# Engineering an antibody Fv against a BrnT family toxin

The target was a BrnT family toxin, the toxic partner of a bacterial toxin–antitoxin pair. Its binding site spanned several strands, their neighbouring loops and a helical surface.

Target sequence: MEFEWNSSKERINHKKHGIWFDEAKTCWSDSHSLEFYDEPHSQSEDRFLKLGYSLKGRLLMTSFCERVHGNTIRLISSRRATDKERRFYEERI

Starting Fv: VH: EVQLVESGGGLVQPGRSLRLSCTASGFTFSNFIMSWVRQAPGKGLEWVAEIWPKKHDGHTEYAESVKGRFTISRDDSKSIVYLQMNSLRTEDTALYYCTRFTIVIDDETDDLHIHIDVWGKGTTVTVSS VL: DIQMTQSPSSVSASVGDRVTITCRASQSIDDDLNWYQQKPGKAPKLLIYAASRLQSGVPSRFSGSGSGTDFTLTISSLQPEDFASYFCQQTIAYPYTFGGGTKVEME

Predicted complex (target, then binder):
């Protein structure tokens, strides 16, 4: 599994949310993470959201799409989960 | 066009079993949370069960009133969601709706919301002696 | 379980009337409140999600407001096709409970 992203968008994401995509990709190691379809943003390609813990121990909401038949994950944005999203995650584990 | 079509309802005696099916079309079924909501005659709506996409090992949740008796499952290759109803009781009598849940992140608040955006026409289950 | 109490249980109104329906949660649900319309013999249909967000294709005469425990659905000018039952639903916590419904009838 490979990860890719636009470095300029990563810098914008870090300025806005305080999250580097090197951290965000570690959410794929959370075996309890939740993934769901982001239909409103899936106009030209399917977009998904991952709600999962990074290896730094932060619960993140990460927007991504899949490339090369799911072999590559393209990261689009990532932020800390809200208190409501944390409760959502906790109720489903 | 997005459609959900339920089948398998009928009249059954208490203690017996019944399996409902819901055939989906017009959308990528494997991406969506699917659920069952029931409506007893002349009464309100009750959420019954849900099943997540197989990426989540088919995570399921149940209303306490049906937990241990009902099992929700899905077949993504056929775009079908099932509800296996065992040990049926008279209080399970209802019109059973297949539903599609959608999760949305509000662009302004960056917060998560869940709702039912598609309902089937329902299939009637009557549990009577 | 979070109880959802709707009022009134029914309302008689005429075309052109402003109709207001309320929904109260037994504990805070933030803005995780949905409104559905159900016409006789038909399945429910989503009107409003997240307390105030209008679903695509729903007429602008429908609006929702509130947060926390108290929520309102308003029909600014009732149309003939709006005679139906209306249900609220919370989705902050399992089980996703519905209100008891409000039937809007022709006067």
């Amino acid at each position: 599994m490979e990860f890719e992203w636009n470095s300029s968008k990563e810098r914008i994401n870090h300025k806005k949310h305080g999250i580097w995509f090197d951290e965000a990709k570690t959410c794929w190691s959370d075996s309890h993470s939740l993934e769901f379809y982001d239909e409103p943003h899936s106009q030209s390609e399917d977009r998904f959201l991952k709600l999962g813990y990074s290896l730094k121990g932060r619960l993140l909401m990460t927007s991504f799409c899949e490339r090369v038949h799911g072999n590559t994950i393209r990261l689009i944005s990532s932020r800390r989960a809200t208190d409501k999203e944390r409760r959502f995650y906790e109720e489903r584990i | 066009e997005v459609q959900l079509v339920e089948s398998g309802g009928g009249l059954v005696q208490p203690g017996r079993s019944l399996r409902l099916s819901c055939t989906a079309s017009g959308f990528t079924f494997s991406n969506f949370i699917m659920s069952w909501v029931r409506q007893a005659p002349g009464k309100g709506l009750e959420w019954v069960a849900e099943i997540w996409p197989k990426k989540h090992d088919g995570h399921t949740e149940y209303a306490e009133s049906v937990k241990g008796r009902f099992t929700i499952s899905r077949d993504d290759s056929k775009s079908i969601v099932y509800l296996q109803m065992n040990s049926l009781r008279t209080e399970d009598t209802a019109l059973y709706y297949c539903t599609r849940f959608t999760i949305v992140i509000d662009d302004e608040t960056d917060d998560l919301h869940i709702h039912i955006d598609v309902w089937g026409k329902g299939t009637t289950v009557t549990v009577s002696s | 379980d979070i109880q959802m109490t709707q009022s009134p249980s029914s309302v008689s109104a005429s075309v052109g009337d402003r109709v207001t329906i309320t929904c109260r949660a037994s504990q805070s649900i933030d803005d995780d409140l949905n409104w559905y319309q159900q016409k006789p013999g038909k399945a429910p249909k989503l009107l409003i999600y997240a307390a105030s967000r209008l679903q695509s294709g729903v007429p602008s005469r429908f609006s929702g407001s509130g947060s926390g425990t108290d929520f309102t659905l308003t029909i600014s000018s009732l149309q003939p096709e709006d005679f139906a039952s209306y249900f609220c639903q919370q989705t902050i916590a399992y089980p996703y409970t519905f209100g008891g419904g409000t039937k809007v009838e022709m006067e």

Numbering is sequential along each chain. Binder residues carry the label VH or VL, and unlabelled residues belong to the target. The strands presented L34, F36, Y37 and F48, while the helical surface set F88 among charged residues including K84, E85 and R92.

All structures and outcomes were computed predictions, untested by experiment. Each mutant was built on and compared with the current lead, initially the starting Fv.

## Around R92 and the neighbouring strand

With VL Y94F, the binder was predicted to grip the target about as well as before. Removing the hydroxyl cost a hydrogen bond to R92, but the ring still lay against that arginine. A new salt bridge from VH E50 to R92 may have compensated. The change was not kept.

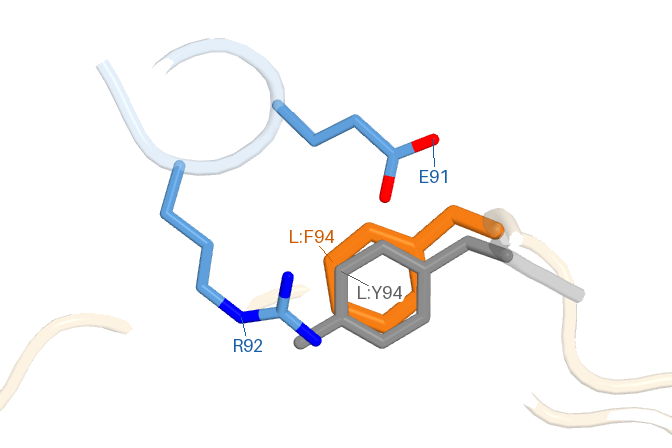
VL Y94F is shown near E91 and R92, with the old side chain gray, the new one orange and target residues blue. The close-ups each come from a single predicted structure, whose polar contacts are dashed; a bond that most other predictions lack is treated as absent in the text.

VH W52K made a looser binder in the prediction and was discarded. The tryptophan had rested against L34, F88 and R92, whereas the lysine could not be placed reliably. A flexible cation was probably a poor substitute for a broad ring between hydrophobic groups and an arginine.

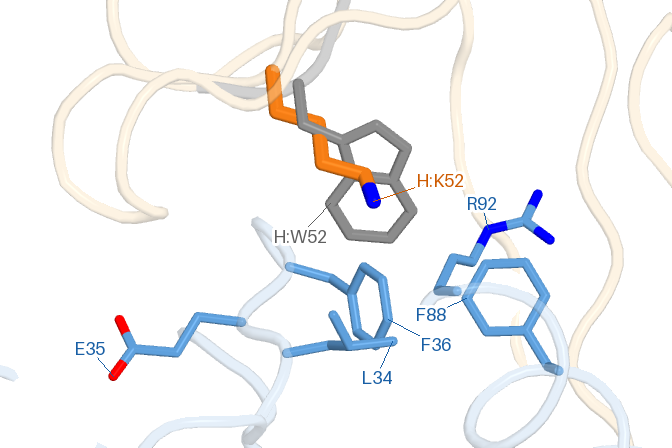
VH W52K is shown with L34, F88 and R92.

Introducing VH H56R, VH D111Y and VH I114E left predicted binding about level, and none was retained. VH R56 exchanged hydrogen bonds to the backbone of S33 and E35 for salt bridges with E35 and E66. VH E114 reached F88 and paired with R92, where the isoleucine had made no steady contact. VH Y111 still touched K84 but lost the salt bridge to it and the hydrogen bond to T82. Gains and losses may have cancelled.

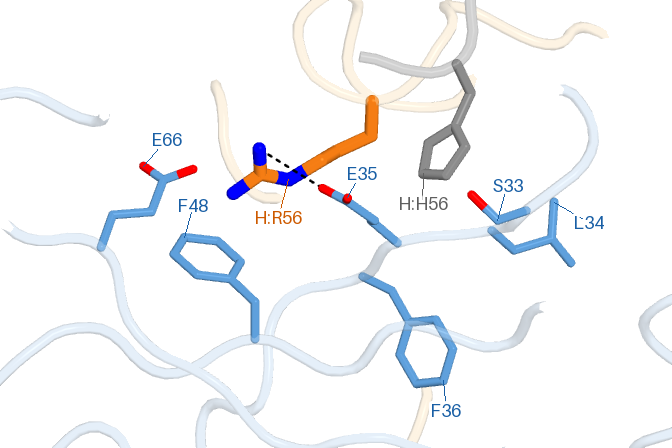
VH H56R is shown with S33, L34, E35, F48 and E66.

## CDR-H3 at F36, F88 and E39

For the mutant combining VH D111E, VH L112Y and VL D32S, predicted affinity fell sharply. VH L112 had nestled among F36, E85 and F88, and both aspartates had paired with K84. No dependable pose emerged. Tyrosine may have crowded the leucine's niche, but the effects could not be separated, and the set was dropped.

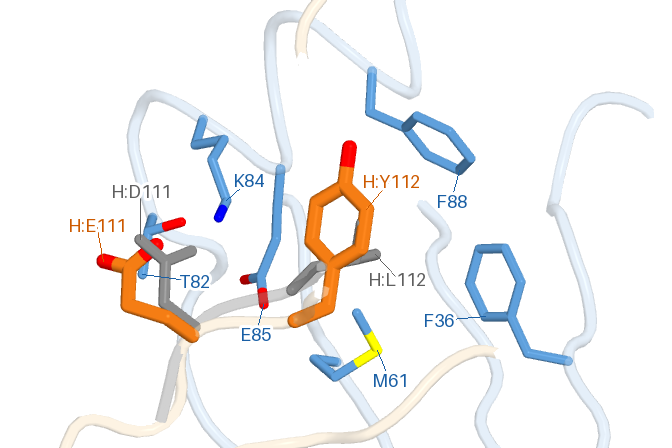
VH L112Y and VH D111E are shown with F36, K84, E85 and F88.

Next came VH N31M, VH F32Y and VH L112V, and the prediction was greatly reduced binding. VH N31 had touched Y37 and F48, and VH F32 had met Y37. The new arrangement was uncertain. Valine may have been too short to span F36 and F88, although the CDR-H1 changes could also have contributed. The current lead stood.

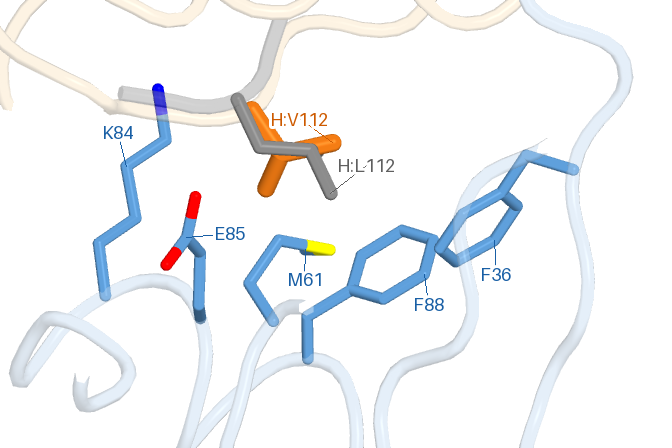
VH L112V is shown with F36, E85 and F88.

With VH R100L, the modelled grip was far worse, so arginine stayed. It had formed a salt bridge with E39, which also lay near the acidic VH D117. The mutant gave no trustworthy pose, but removing the positive charge plausibly left those acids repelling each other.

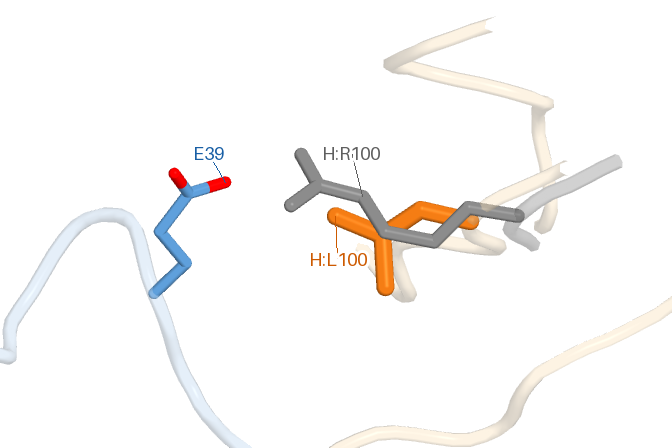
VH R100L is shown with E39.

VH I103V, VH L112T and VH D117F together gave a far looser predicted binder and were rejected. The first two shortened side chains that had touched F36, and the third removed an acid near E39. Lost hydrophobic contact may have outweighed any relief of repulsion, though no reliable structure was available to support this.

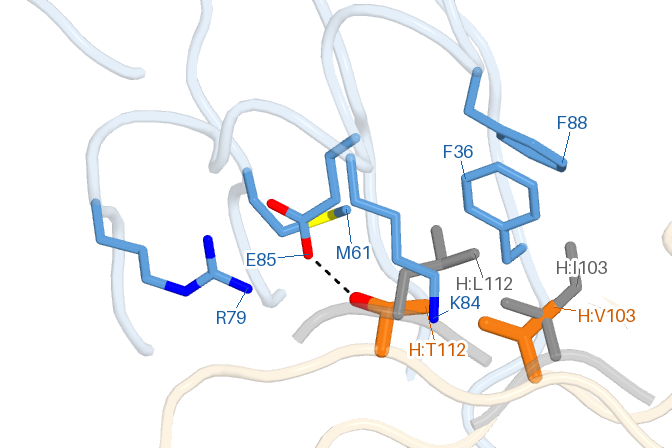
VH L112T and VH I103V are shown with F36, M61 and F88.

Introducing VH I103W alone lowered predicted binding steeply, and isoleucine was retained. It had sat against F36, whereas the tryptophan's placement was unresolved. The space probably could not accommodate so large a ring.

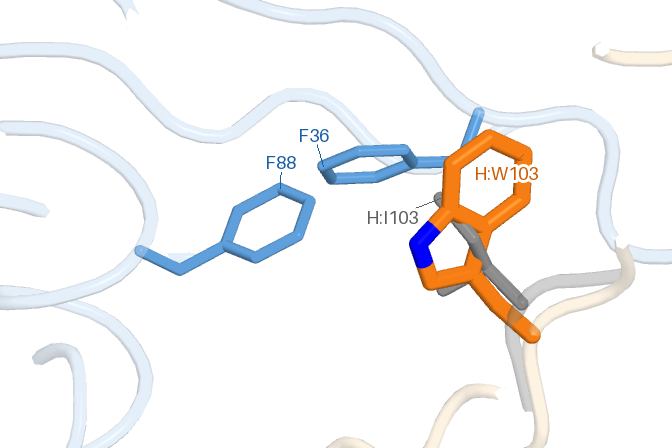
VH I103W is shown with F36 and F88.

For VH L112K, computed affinity also fell sharply, leaving the current lead in place. The mutant had no convincing pose. Even with E85 nearby, burying a charge between F36 and F88 was probably costly, and this single change showed that the position mattered in its own right.

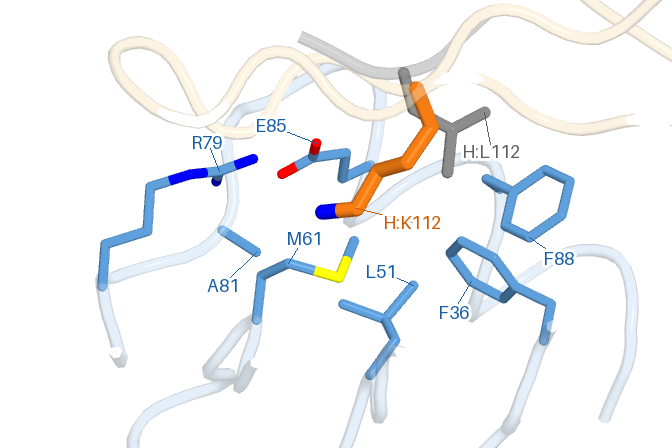
VH L112K is laid onto the earlier design's pose, beside F36, M61, E85 and F88.

## CDR-L1 and CDR-H1 across the site

For VL D30H, the prediction was essentially unchanged binding. A salt bridge with R87 gave way to a hydrogen bond and packing against the same arginine, apparently an even exchange. The aspartate stayed.

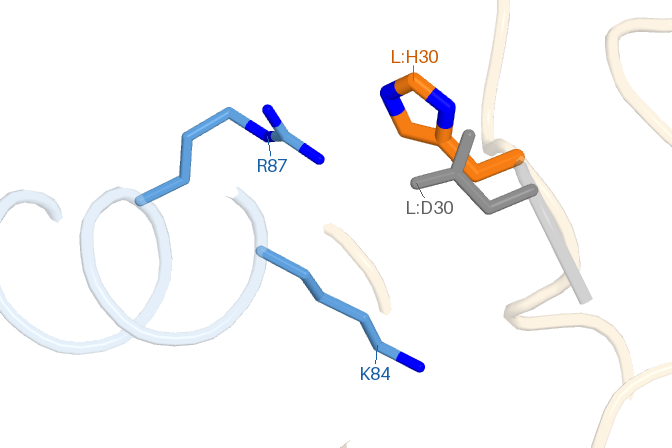
VL D30H is shown with K84 and R87.

With VH N31W, VH T102Q and VL A93H, the binder was predicted to grip better, and it became the current lead. VH W31 kept the contacts with Y37 and F48 and extended to D46. VH Q102 hydrogen-bonded to E39, which the shorter threonine had only grazed. VL H93, like the alanine, merely brushed E91, although neighbouring VL Y94 gained packing and a backbone hydrogen bond there. Broader aromatic coverage and longer polar reach were both plausible causes, but neither was isolated.

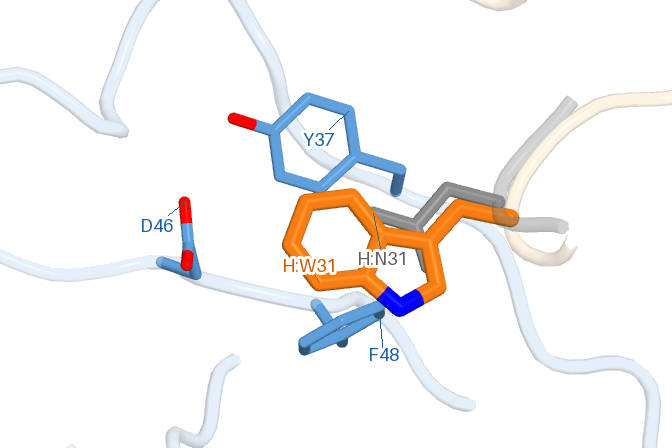
VH N31W is shown with Y37, D46 and F48.

VH I33W made a still tighter predicted binder and was carried forward. The isoleucine had lacked any steady contact, whereas tryptophan lay against E35 and F36. VH V104 also reached P40, while some packing disappeared, including that of VH W52 on F88. The large ring probably filled unused space over the strand.

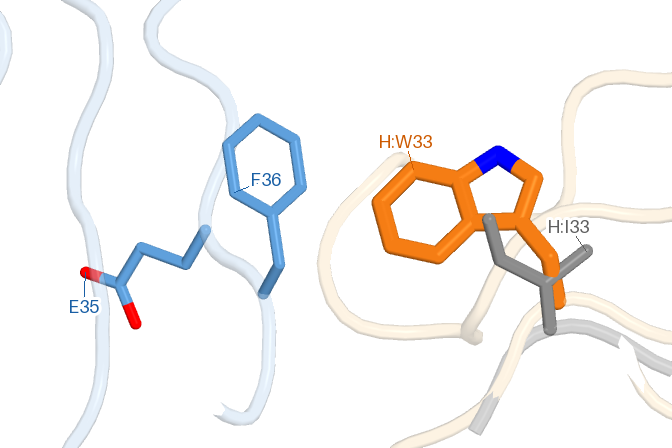
VH I33W is shown with E35 and F36.

## The surface from R79 to F88

Introducing VH L112H lowered predicted binding greatly, and the change was discarded. Histidine still touched E85 and F88 and hydrogen-bonded to E85, but it lost the leucine's contact with F36 and its backbone hydrogen bonds to K84 and E85. Adjacent VH D111 also released T82. A polar ring apparently could not seat the loop as leucine had.

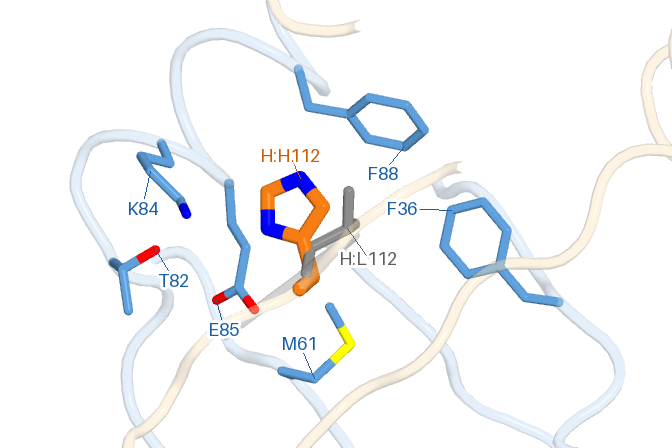
VH L112H is shown with F36, T82, K84, E85 and F88.

For VH D110L, modelled affinity fell, so aspartate was kept. Leucine preserved the packing and backbone hydrogen bond with R79 but could not form the salt bridge that aspartate made in the current lead. That charge pair probably mattered, although VH V104 also lost touch with P40.

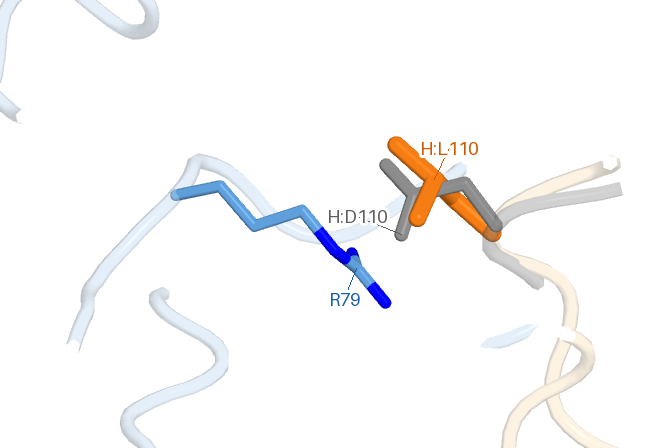
VH D110L is shown with R79.

VL D31G followed, with little predicted effect on binding, and was not adopted. Glycine gave up the salt bridge with K84 and made no lasting contact. VH D111 paired with that lysine instead, suggesting that nearby acids could stand in for one another.

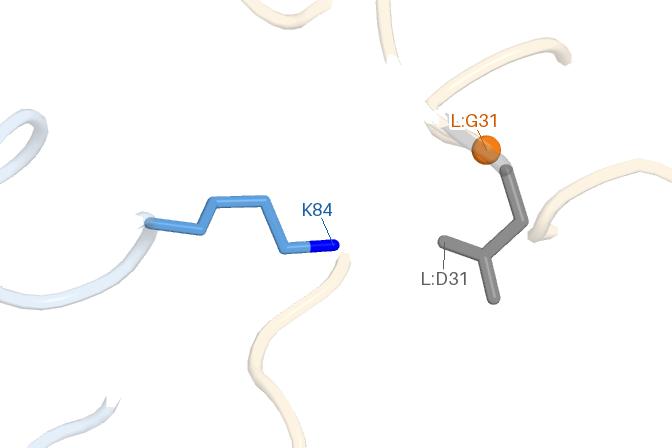
VL D31G is shown with K84.

With VL D32S, the predicted grip improved, and this mutant became the current lead. Serine replaced the aspartate's packing and salt bridge at K84 with a hydrogen bond. VL I92 now met K84, and VL Y94 settled against E91 as VL H93 let go of it. The smaller, neutral residue may have eased crowding among the acids around K84. Its success also cast suspicion on its earlier companions, VH D111E and VH L112Y, although the background had since changed.

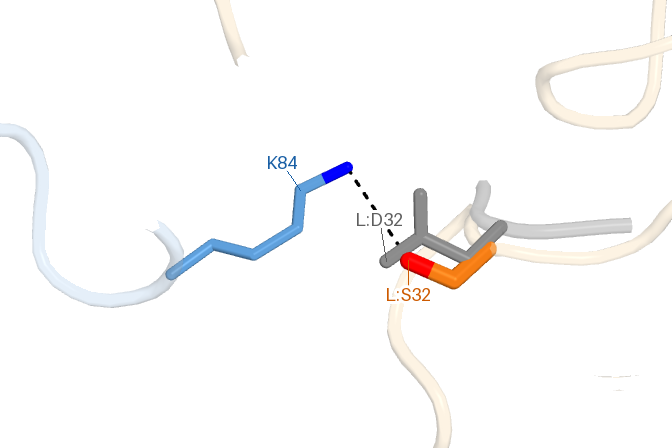
VL D32S is shown with K84.

## The assembled interface

The best design carried VH N31W, VH I33W, VH T102Q, VL D32S and VL A93H, and was predicted to bind far better than the starting Fv.

Final Fv: VH: EVQLVESGGGLVQPGRSLRLSCTASGFTFSWFWMSWVRQAPGKGLEWVAEIWPKKHDGHTEYAESVKGRFTISRDDSKSIVYLQMNSLRTEDTALYYCTRFQIVIDDETDDLHIHIDVWGKGTTVTVSS VL: DIQMTQSPSSVSASVGDRVTITCRASQSIDDSLNWYQQKPGKAPKLLIYAASRLQSGVPSRFSGSGSGTDFTLTISSLQPEDFASYFCQQTIHYPYTFGGGTKVEME

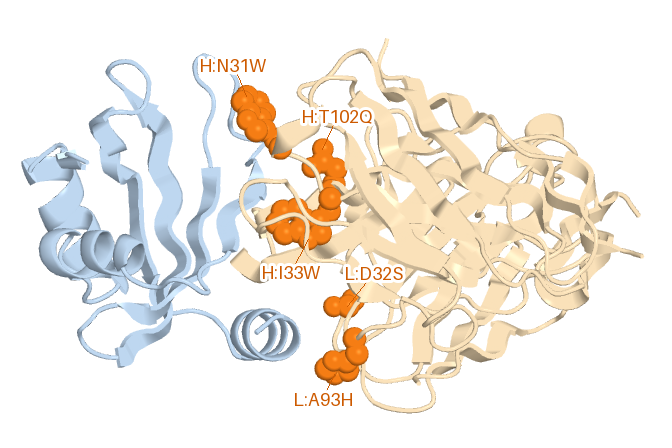
The final complex is shown with the target pale blue, the binder pale orange and the changed side chains as orange spheres.

The predictions favored a closely fitted aliphatic centre, with VH L112 between F36 and F88 and VH I103 against F36. Around it they favored broad aromatic side chains: VH W33 over E35 and F36, and VH W52 against L34 and R92. VH W31 and VH Q102 made plausible contributions but were supported only as a group with VL H93.

Among the polar positions, the predictions favored a positive VH R100 facing E39, a negative VH D110 facing R79, and a small hydrogen-bonding VL S32 beside K84. VL D30, VL D31 and VL Y94 each tolerated the replacement tried. The changes to avoid were lysine at VH 52, tryptophan at VH 103, leucine in place of VH R100 or VH D110, and replacement of VH L112, which accompanied a large predicted loss every time.